Researcher: The target is a gamma-butyrobetaine hydroxylase-like N-terminal domain-containing protein from Pseudomonadota.

Target sequence: MADEADWPIEIKLSRGGRILTVAWADGARHELAAELLRVESPSAEVQGHSAEQKTIVPGKRQVAIRDVQEVGSYAVRLVFDDGHSTGIYTWPALRAFGDEGAALFAAYEAALAERGLSRG

Starting minibinder: SKIVDELEKEARELLAEKKKEHRELFAKIKSVKMQHLYGEVMPWIEKQFERSIEEAKKKGDEEELRRILERIKKAGEELAKEMEEQVKKEQ

In silico complex, binder last:
Amino acid sequence: MADEADWPIEIKLSRGGRILTVAWADGARHELAAELLRVESPSAEVQGHSAEQKTIVPGKRQVAIRDVQEVGSYAVRLVFDDGHSTGIYTWPALRAFGDEGAALFAAYEAALAERGLSRG
Amino acid sequence: SKIVDELEKEARELLAEKKKEHRELFAKIKSVKMQHLYGEVMPWIEKQFERSIEEAKKKGDEEELRRILERIKKAGEELAKEMEEQVKKEQ
Repeated sequence: MADEADWPIEIKLSRGGRILTVAWADGARHELAAELLRVESPSAEVQGHSAEQKTIVPGKRQVAIRDVQEVGSYAVRLVFDDGHSTGIYTWPALRAFGDEGAALFAAYEAALAERGLSRG
Repeated sequence: SKIVDELEKEARELLAEKKKEHRELFAKIKSVKMQHLYGEVMPWIEKQFERSIEEAKKKGDEEELRRILERIKKAGEELAKEMEEQVKKEQ
């Protein structure tokens, strides 16, 4: 039964850690840019404690993931080559990045432009 | 059929039992980070099983309902164990 399962069956790094590939039991497959995952990290360092406190993180165009570490049975911690390692990505979070990543990244780009900042 | 109805009921009762157990453990977790993690994971797991039960019931799939029962038991025990370990770590 791989019906409604939003369970990942494979998580791997590709393109030198610039892409996190997640294959899901329902047959969906997502290629998640390390930059997206980095700038939208669920870490309090990025998200703060409210939407108002969210940090707009510039300069991450070339960021890569160096390691993927299991956290319990339902999440991974991503270790980025810029030293960021405090984000824990649950399976539902990774699915949402796959489903909504383009919209999230467009909003991020707009936030950078509004502030005169650059992806790098 | 009556067997499918009975299996569905059994699966929903087991899921309800696991939900209660998980919420009791969740209430003991002090780490804000882990509260955020399990607060996201618990309802997601519950939703996955609720959808599976409903789908198997609609198909009248007896064998699938039995498999779902086993999955609820296994996943429910794994999540409970993880939260118990987190509670112990915080002591």

Modeller: All structures and outcomes here are computed predictions, not measurements.

Researcher: What does I45M do in the binder's second helix?

Modeller: The modelled interaction gets weaker. Ile45 rests against the target's Tyr74, while the methionine mutant has no reliable placement. A branched side chain may fit these particular surroundings better, and the start remains the running best.

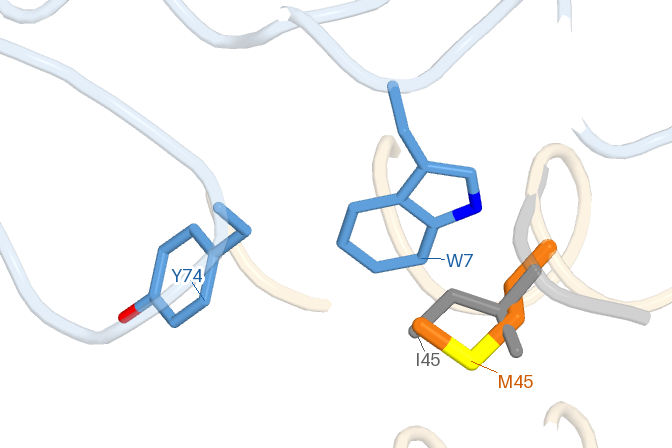
I45M near target Trp7 and Tyr74, with the old side chain gray, the new one orange and target residues blue. In every panel, a dashed line is a polar contact in that particular model; some don't hold up in repeat predictions, and the text doesn't count them.

Researcher: And E82K, in the third helix?

Modeller: That mutant is predicted to bind worse. Glu82 lies against the target's Gly72 and Tyr74 and hydrogen-bonds to the side chain and backbone of Ser73. Lysine's contacts are uncertain, but it cannot accept hydrogen bonds as glutamate does, which may explain the loss.

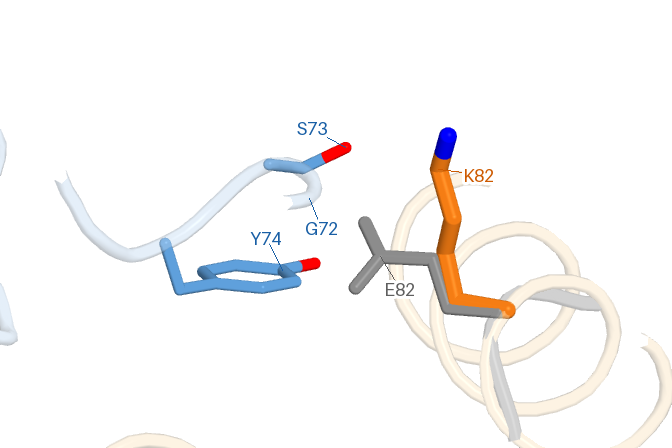
E82K laid onto the earlier pose, beside target Gly72, Ser73 and Tyr74.

Researcher: How does A75M fare, on the same helix?

Modeller: Predicted binding is worse. The binder's Ala75 only grazes the target's Tyr74, and methionine yields no dependable complex. Extra greasy bulk alone seems not to help here.

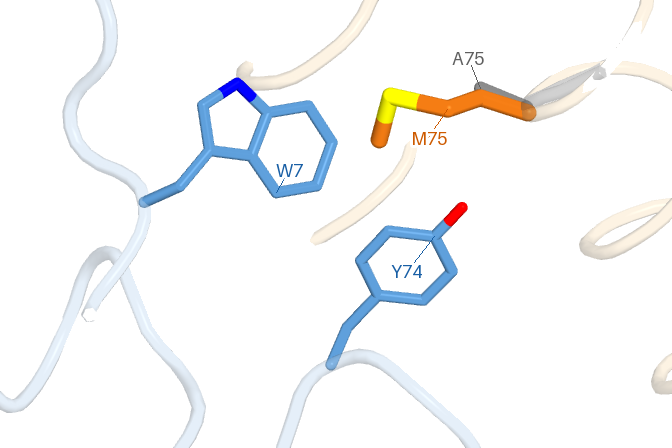
A75M overlaid on the earlier pose, near target Trp7 and Tyr74.

Researcher: What about Q48F, in the second helix?

Modeller: It weakens the modelled interaction. Gln48 touches and hydrogen-bonds to the target's Asp6. Where phenylalanine would sit is unclear, but its ring cannot make that bond and probably suits this acidic loop poorly.

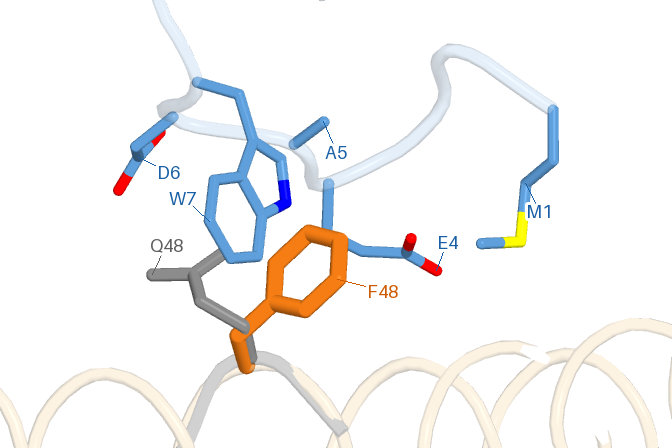
Q48F laid onto the earlier pose, with target Glu4, Asp6 and Trp7.

Researcher: One turn back along that helix, what happens with W44V?

Modeller: The mutant is predicted to bind worse. Trp44 nestles among the target's Asp6, Trp7, Trp91 and Pro92. Valine gives no trustworthy arrangement and is probably too small to span that surface.

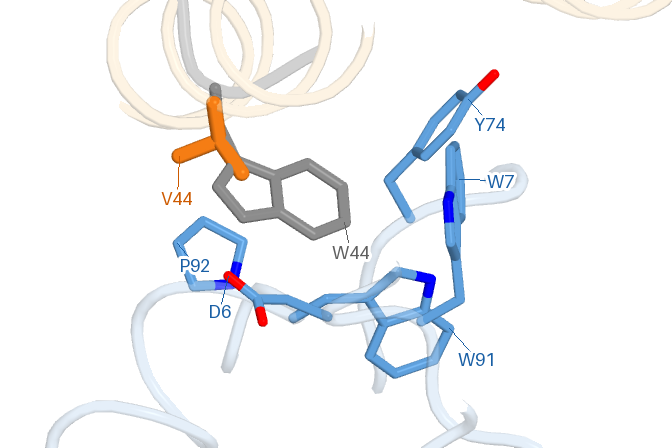
W44V overlaid on the earlier pose, among target Asp6, Trp7, Trp91 and Pro92.

Researcher: And K33Q, earlier in the second helix?

Modeller: The modelled interaction gets stronger, making this the running best. Lys33 touches the target's Ile88 but sits near its Arg77, another positive charge. Glutamine keeps the Ile88 contact, and may help by staying polar while shedding the repulsion. Elsewhere, binder Phe49 meets target Asp3, binder Glu64 no longer sits near that like charge, and binder Glu40 loses its packing against target Thr90.

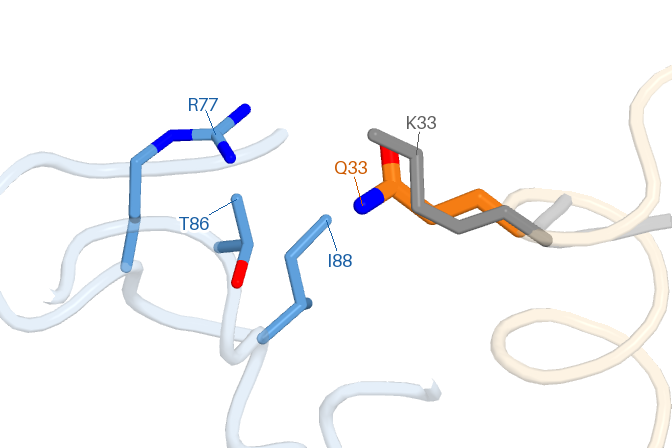
K33Q beside target Arg77, Thr86 and Ile88.

Researcher: With Gln33 in place, what does V41K do?

Modeller: Predicted binding becomes far worse. Val41, in the second helix, presses against the target's Tyr74 and Thr90. The lysine mutant cannot be placed with confidence, plausibly because a long, charged side chain is hard to bury there.

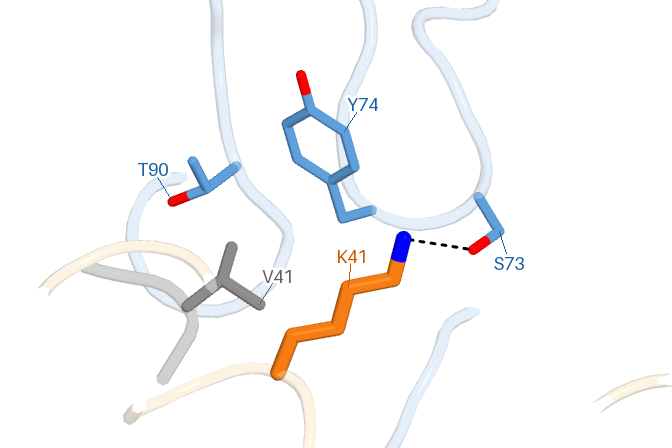
V41K near target Ser73, Tyr74 and Thr90.

Researcher: And V41L?

Modeller: This too is predicted to bind far worse. Leucine is hydrophobic like valine, yet leaves no convincing picture of packing against the target's Tyr74 and Thr90. Together, these mutants suggest that the site needs valine's compact shape.

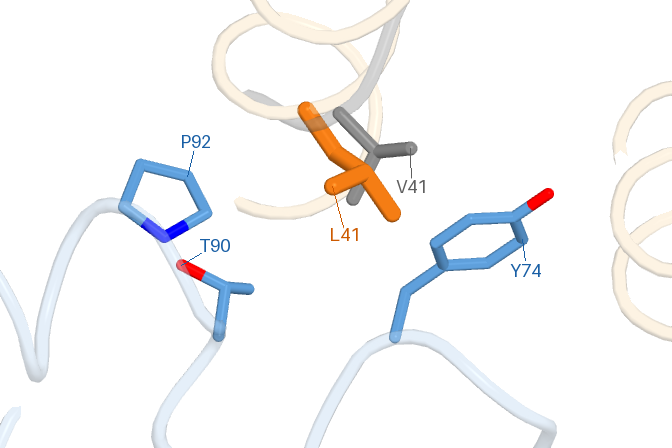
V41L near target Tyr74, Thr90 and Pro92.

Researcher: What comes of L79N, in the third helix?

Modeller: A much weaker modelled interaction. Leu79 also leans on the target's Tyr74, and with asparagine the docking is uncertain. A small polar amide is probably a poor replacement for hydrocarbon against that ring.

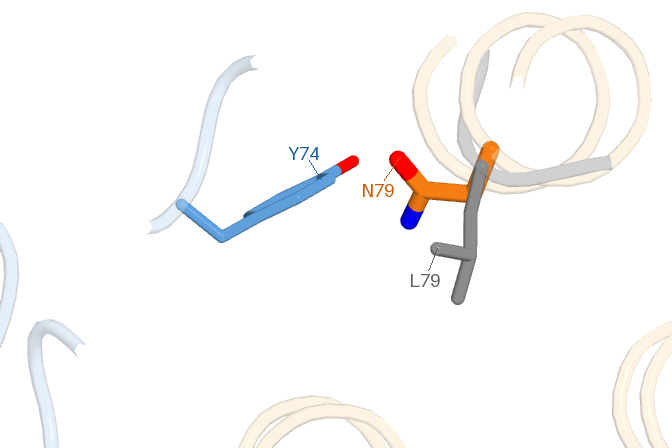
L79N laid onto the earlier pose, beside target Tyr74.

Researcher: Back in the second helix, how about W44E?

Modeller: It is predicted to bind far worse. Tryptophan's broad contact with the target's Trp7, Trp91 and Pro92 has no reliable counterpart in this mutant. Glutamate lacks the ring and might also repel the target's Asp6.

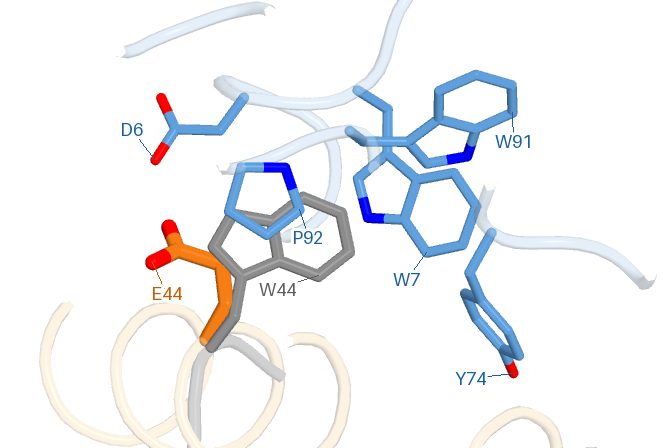
W44E overlaid on the earlier pose, among target Asp6, Trp7, Trp91 and Pro92.

Researcher: And W44D?

Modeller: Again the modelled interaction gets much weaker, with no settled geometry. Aspartate has the same charge and even less reach across the patch that Trp44 covers. Since uncharged valine also loses ground, the missing aromatic surface is the likeliest common cause.

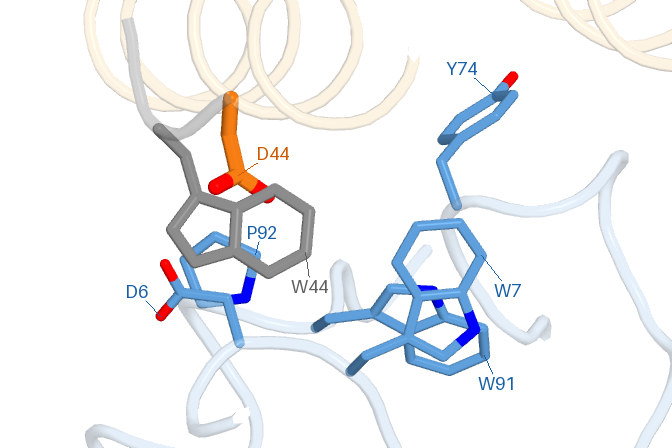
W44D among target Asp6, Trp7, Trp91 and Pro92.

Researcher: What does A75R do in the third helix?

Modeller: This mutant is predicted to bind far better and becomes the running best. Where alanine just brushes the target's Tyr74, arginine lies against its Trp7 and forms a salt bridge with its Glu4. Binder Glu78 also gains contact with target Ser73 and Tyr74, hydrogen-bonding to the latter. Given methionine's earlier result, the charged tip probably matters as well as the length.

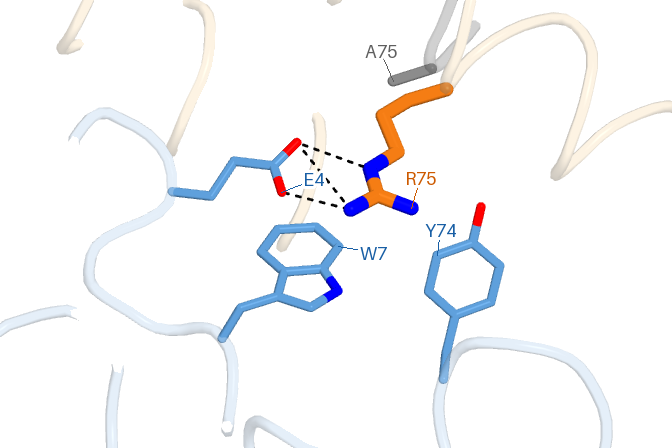
A75R with target Glu4, Trp7 and Tyr74.

Researcher: What does I45M do on this background?

Modeller: Now the modelled interaction gets stronger, and the mutation joins Gln33 and Arg75 in the running best. Methionine touches the target's Tyr74 just as isoleucine does, while binder Gln48 picks up contact with target Glu4 and hydrogen bonds to the backbone and side chain of target Asp6. Residue 45's own contacts don't explain the reversal, but its effect evidently depends on the other mutations present.

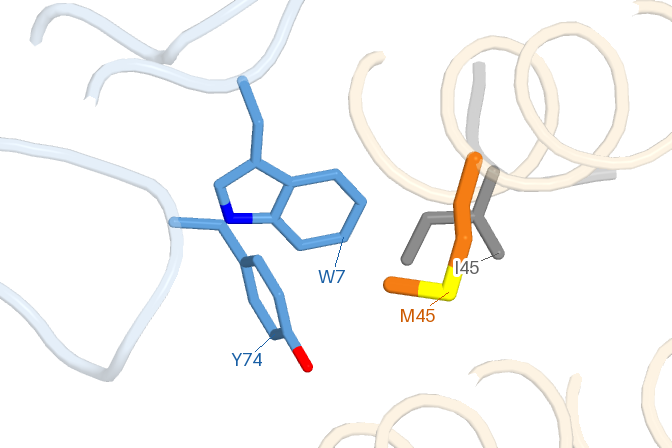
I45M beside target Trp7 and Tyr74.

Researcher: How does Q33M fare, in the second helix?

Modeller: Predicted binding is far worse. Gln33 rests on the target's Ile88, whereas the methionine mutant has no dependable placement. Methionine is neutral too, so avoiding a positive charge is not enough, and glutamine's polar amide may matter.

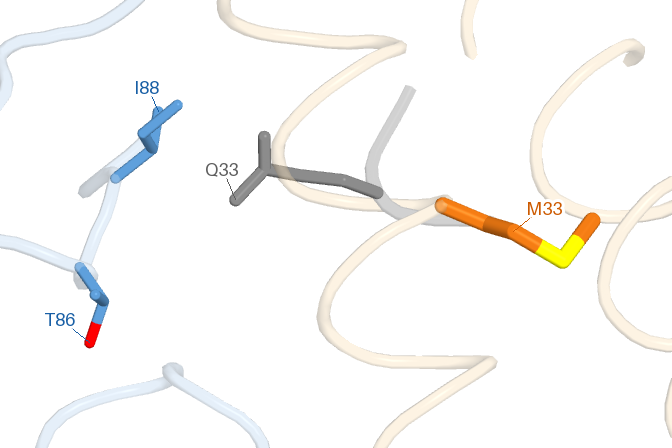
Q33M near target Thr86 and Ile88.

Researcher: And R75I, in the third?

Modeller: The modelled interaction weakens greatly. In the running best, Arg75 touches the target's Trp7, makes a backbone hydrogen bond with its Tyr74, and now forms its salt bridge with target Asp3. Isoleucine keeps only the Trp7 contact, and the binder shifts. Its Glu40 gains packing against target Pro92, but its Gln33 leaves target Ile88, and its Gln48 and Phe49 leave target Glu4. Arginine's polar contacts may help hold the whole arrangement.

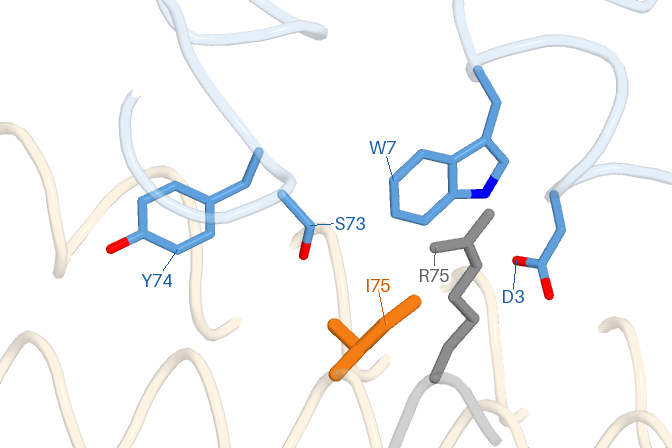
R75I with target Asp3, Trp7, Ser73 and Tyr74.

Researcher: What about Q33W?

Modeller: That mutant is predicted to bind far worse. Whether tryptophan keeps glutamine's contact with the target's Ile88 is unresolved. As with methionine, a larger, more hydrophobic side chain seems ill suited here.

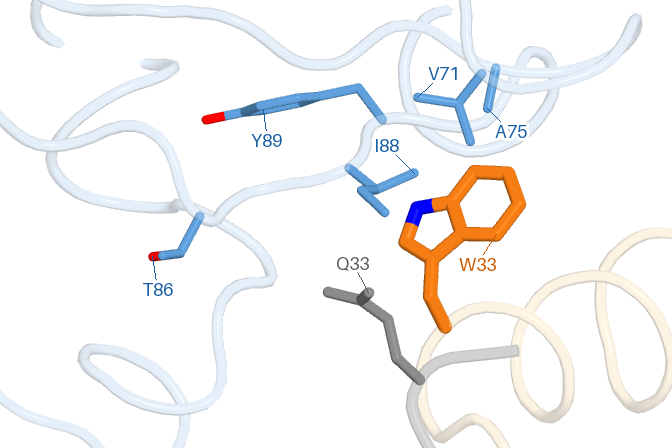
Q33W laid onto the earlier pose, near target Val71, Thr86, Ile88 and Tyr89.

Researcher: And E78S, in the third helix?

Modeller: It makes the modelled interaction weaker. Glu78 lies against the target's Ser73 and Tyr74 and hydrogen-bonds to the tyrosine, which serine scarcely reaches. Binder Arg75 gains a salt bridge to target Glu4, but hydrogen bonds from binder Gln48 to target Asp6 and from binder Ser52 to target Glu4 disappear. Serine is probably too short for this position.

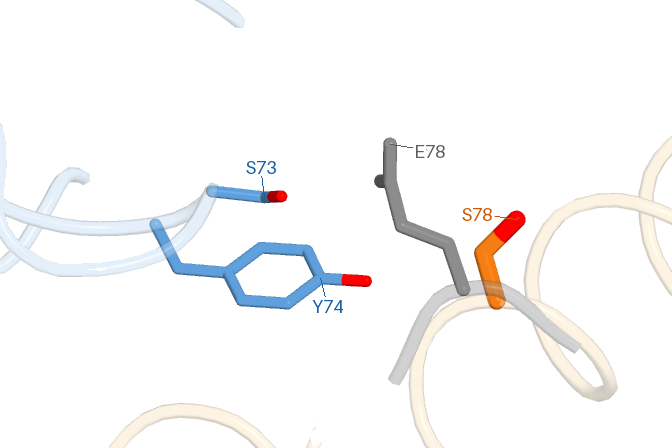
E78S beside target Ser73 and Tyr74.

Researcher: Which design is best overall?

Modeller: The one carrying K33Q, I45M and A75R. It is predicted to bind far better than the start, with a confidently modelled interface.

Its sequence: SKIVDELEKEARELLAEKKKEHRELFAKIKSVQMQHLYGEVMPWMEKQFERSIEEAKKKGDEEELRRILERIKKRGEELAKEMEEQVKKEQ

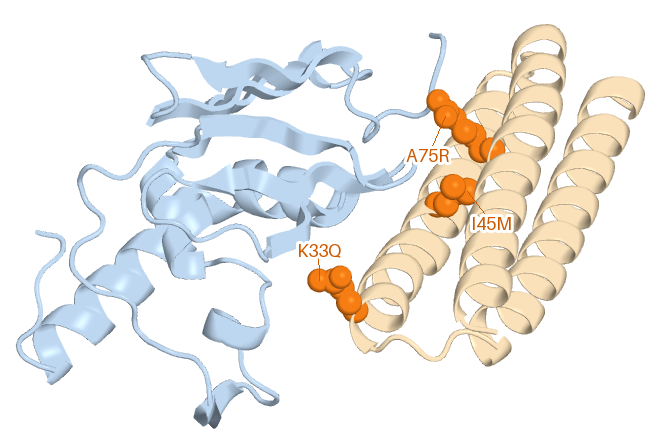
The whole final complex, with the target pale blue, the binder pale orange and the side chains changed by K33Q, I45M and A75R as orange spheres.

Researcher: What does this target want from a binder?

Modeller: The predictions favor a hydrophobic centre built from the binder's second and third helices. Compact Val41, Leu79 and Met45 gather around the target's Tyr74, though methionine is favored only in the design that already has Gln33 and Arg75. The large ring of binder Trp44 covers target Trp7, Trp91 and Pro92.

Around that centre, they favor polar side chains with enough reach. Binder Arg75 pairs with the target's acidic Asp3 or Glu4, and binder Gln48 hydrogen-bonds to target Asp6. Binder Glu78 and Glu82 supply hydrogen bonds to target Tyr74 and Ser73, while neutral, polar Gln33 suits the spot near target Ile88 and Arg77.

On the binder, the predictions disfavor longer side chains at 41, small or acidic ones at 44, a polar one at 79, and hydrophobic replacements at 33, 48 or 75. They also argue against shortening Glu78 or placing a positive charge at 33 or 82.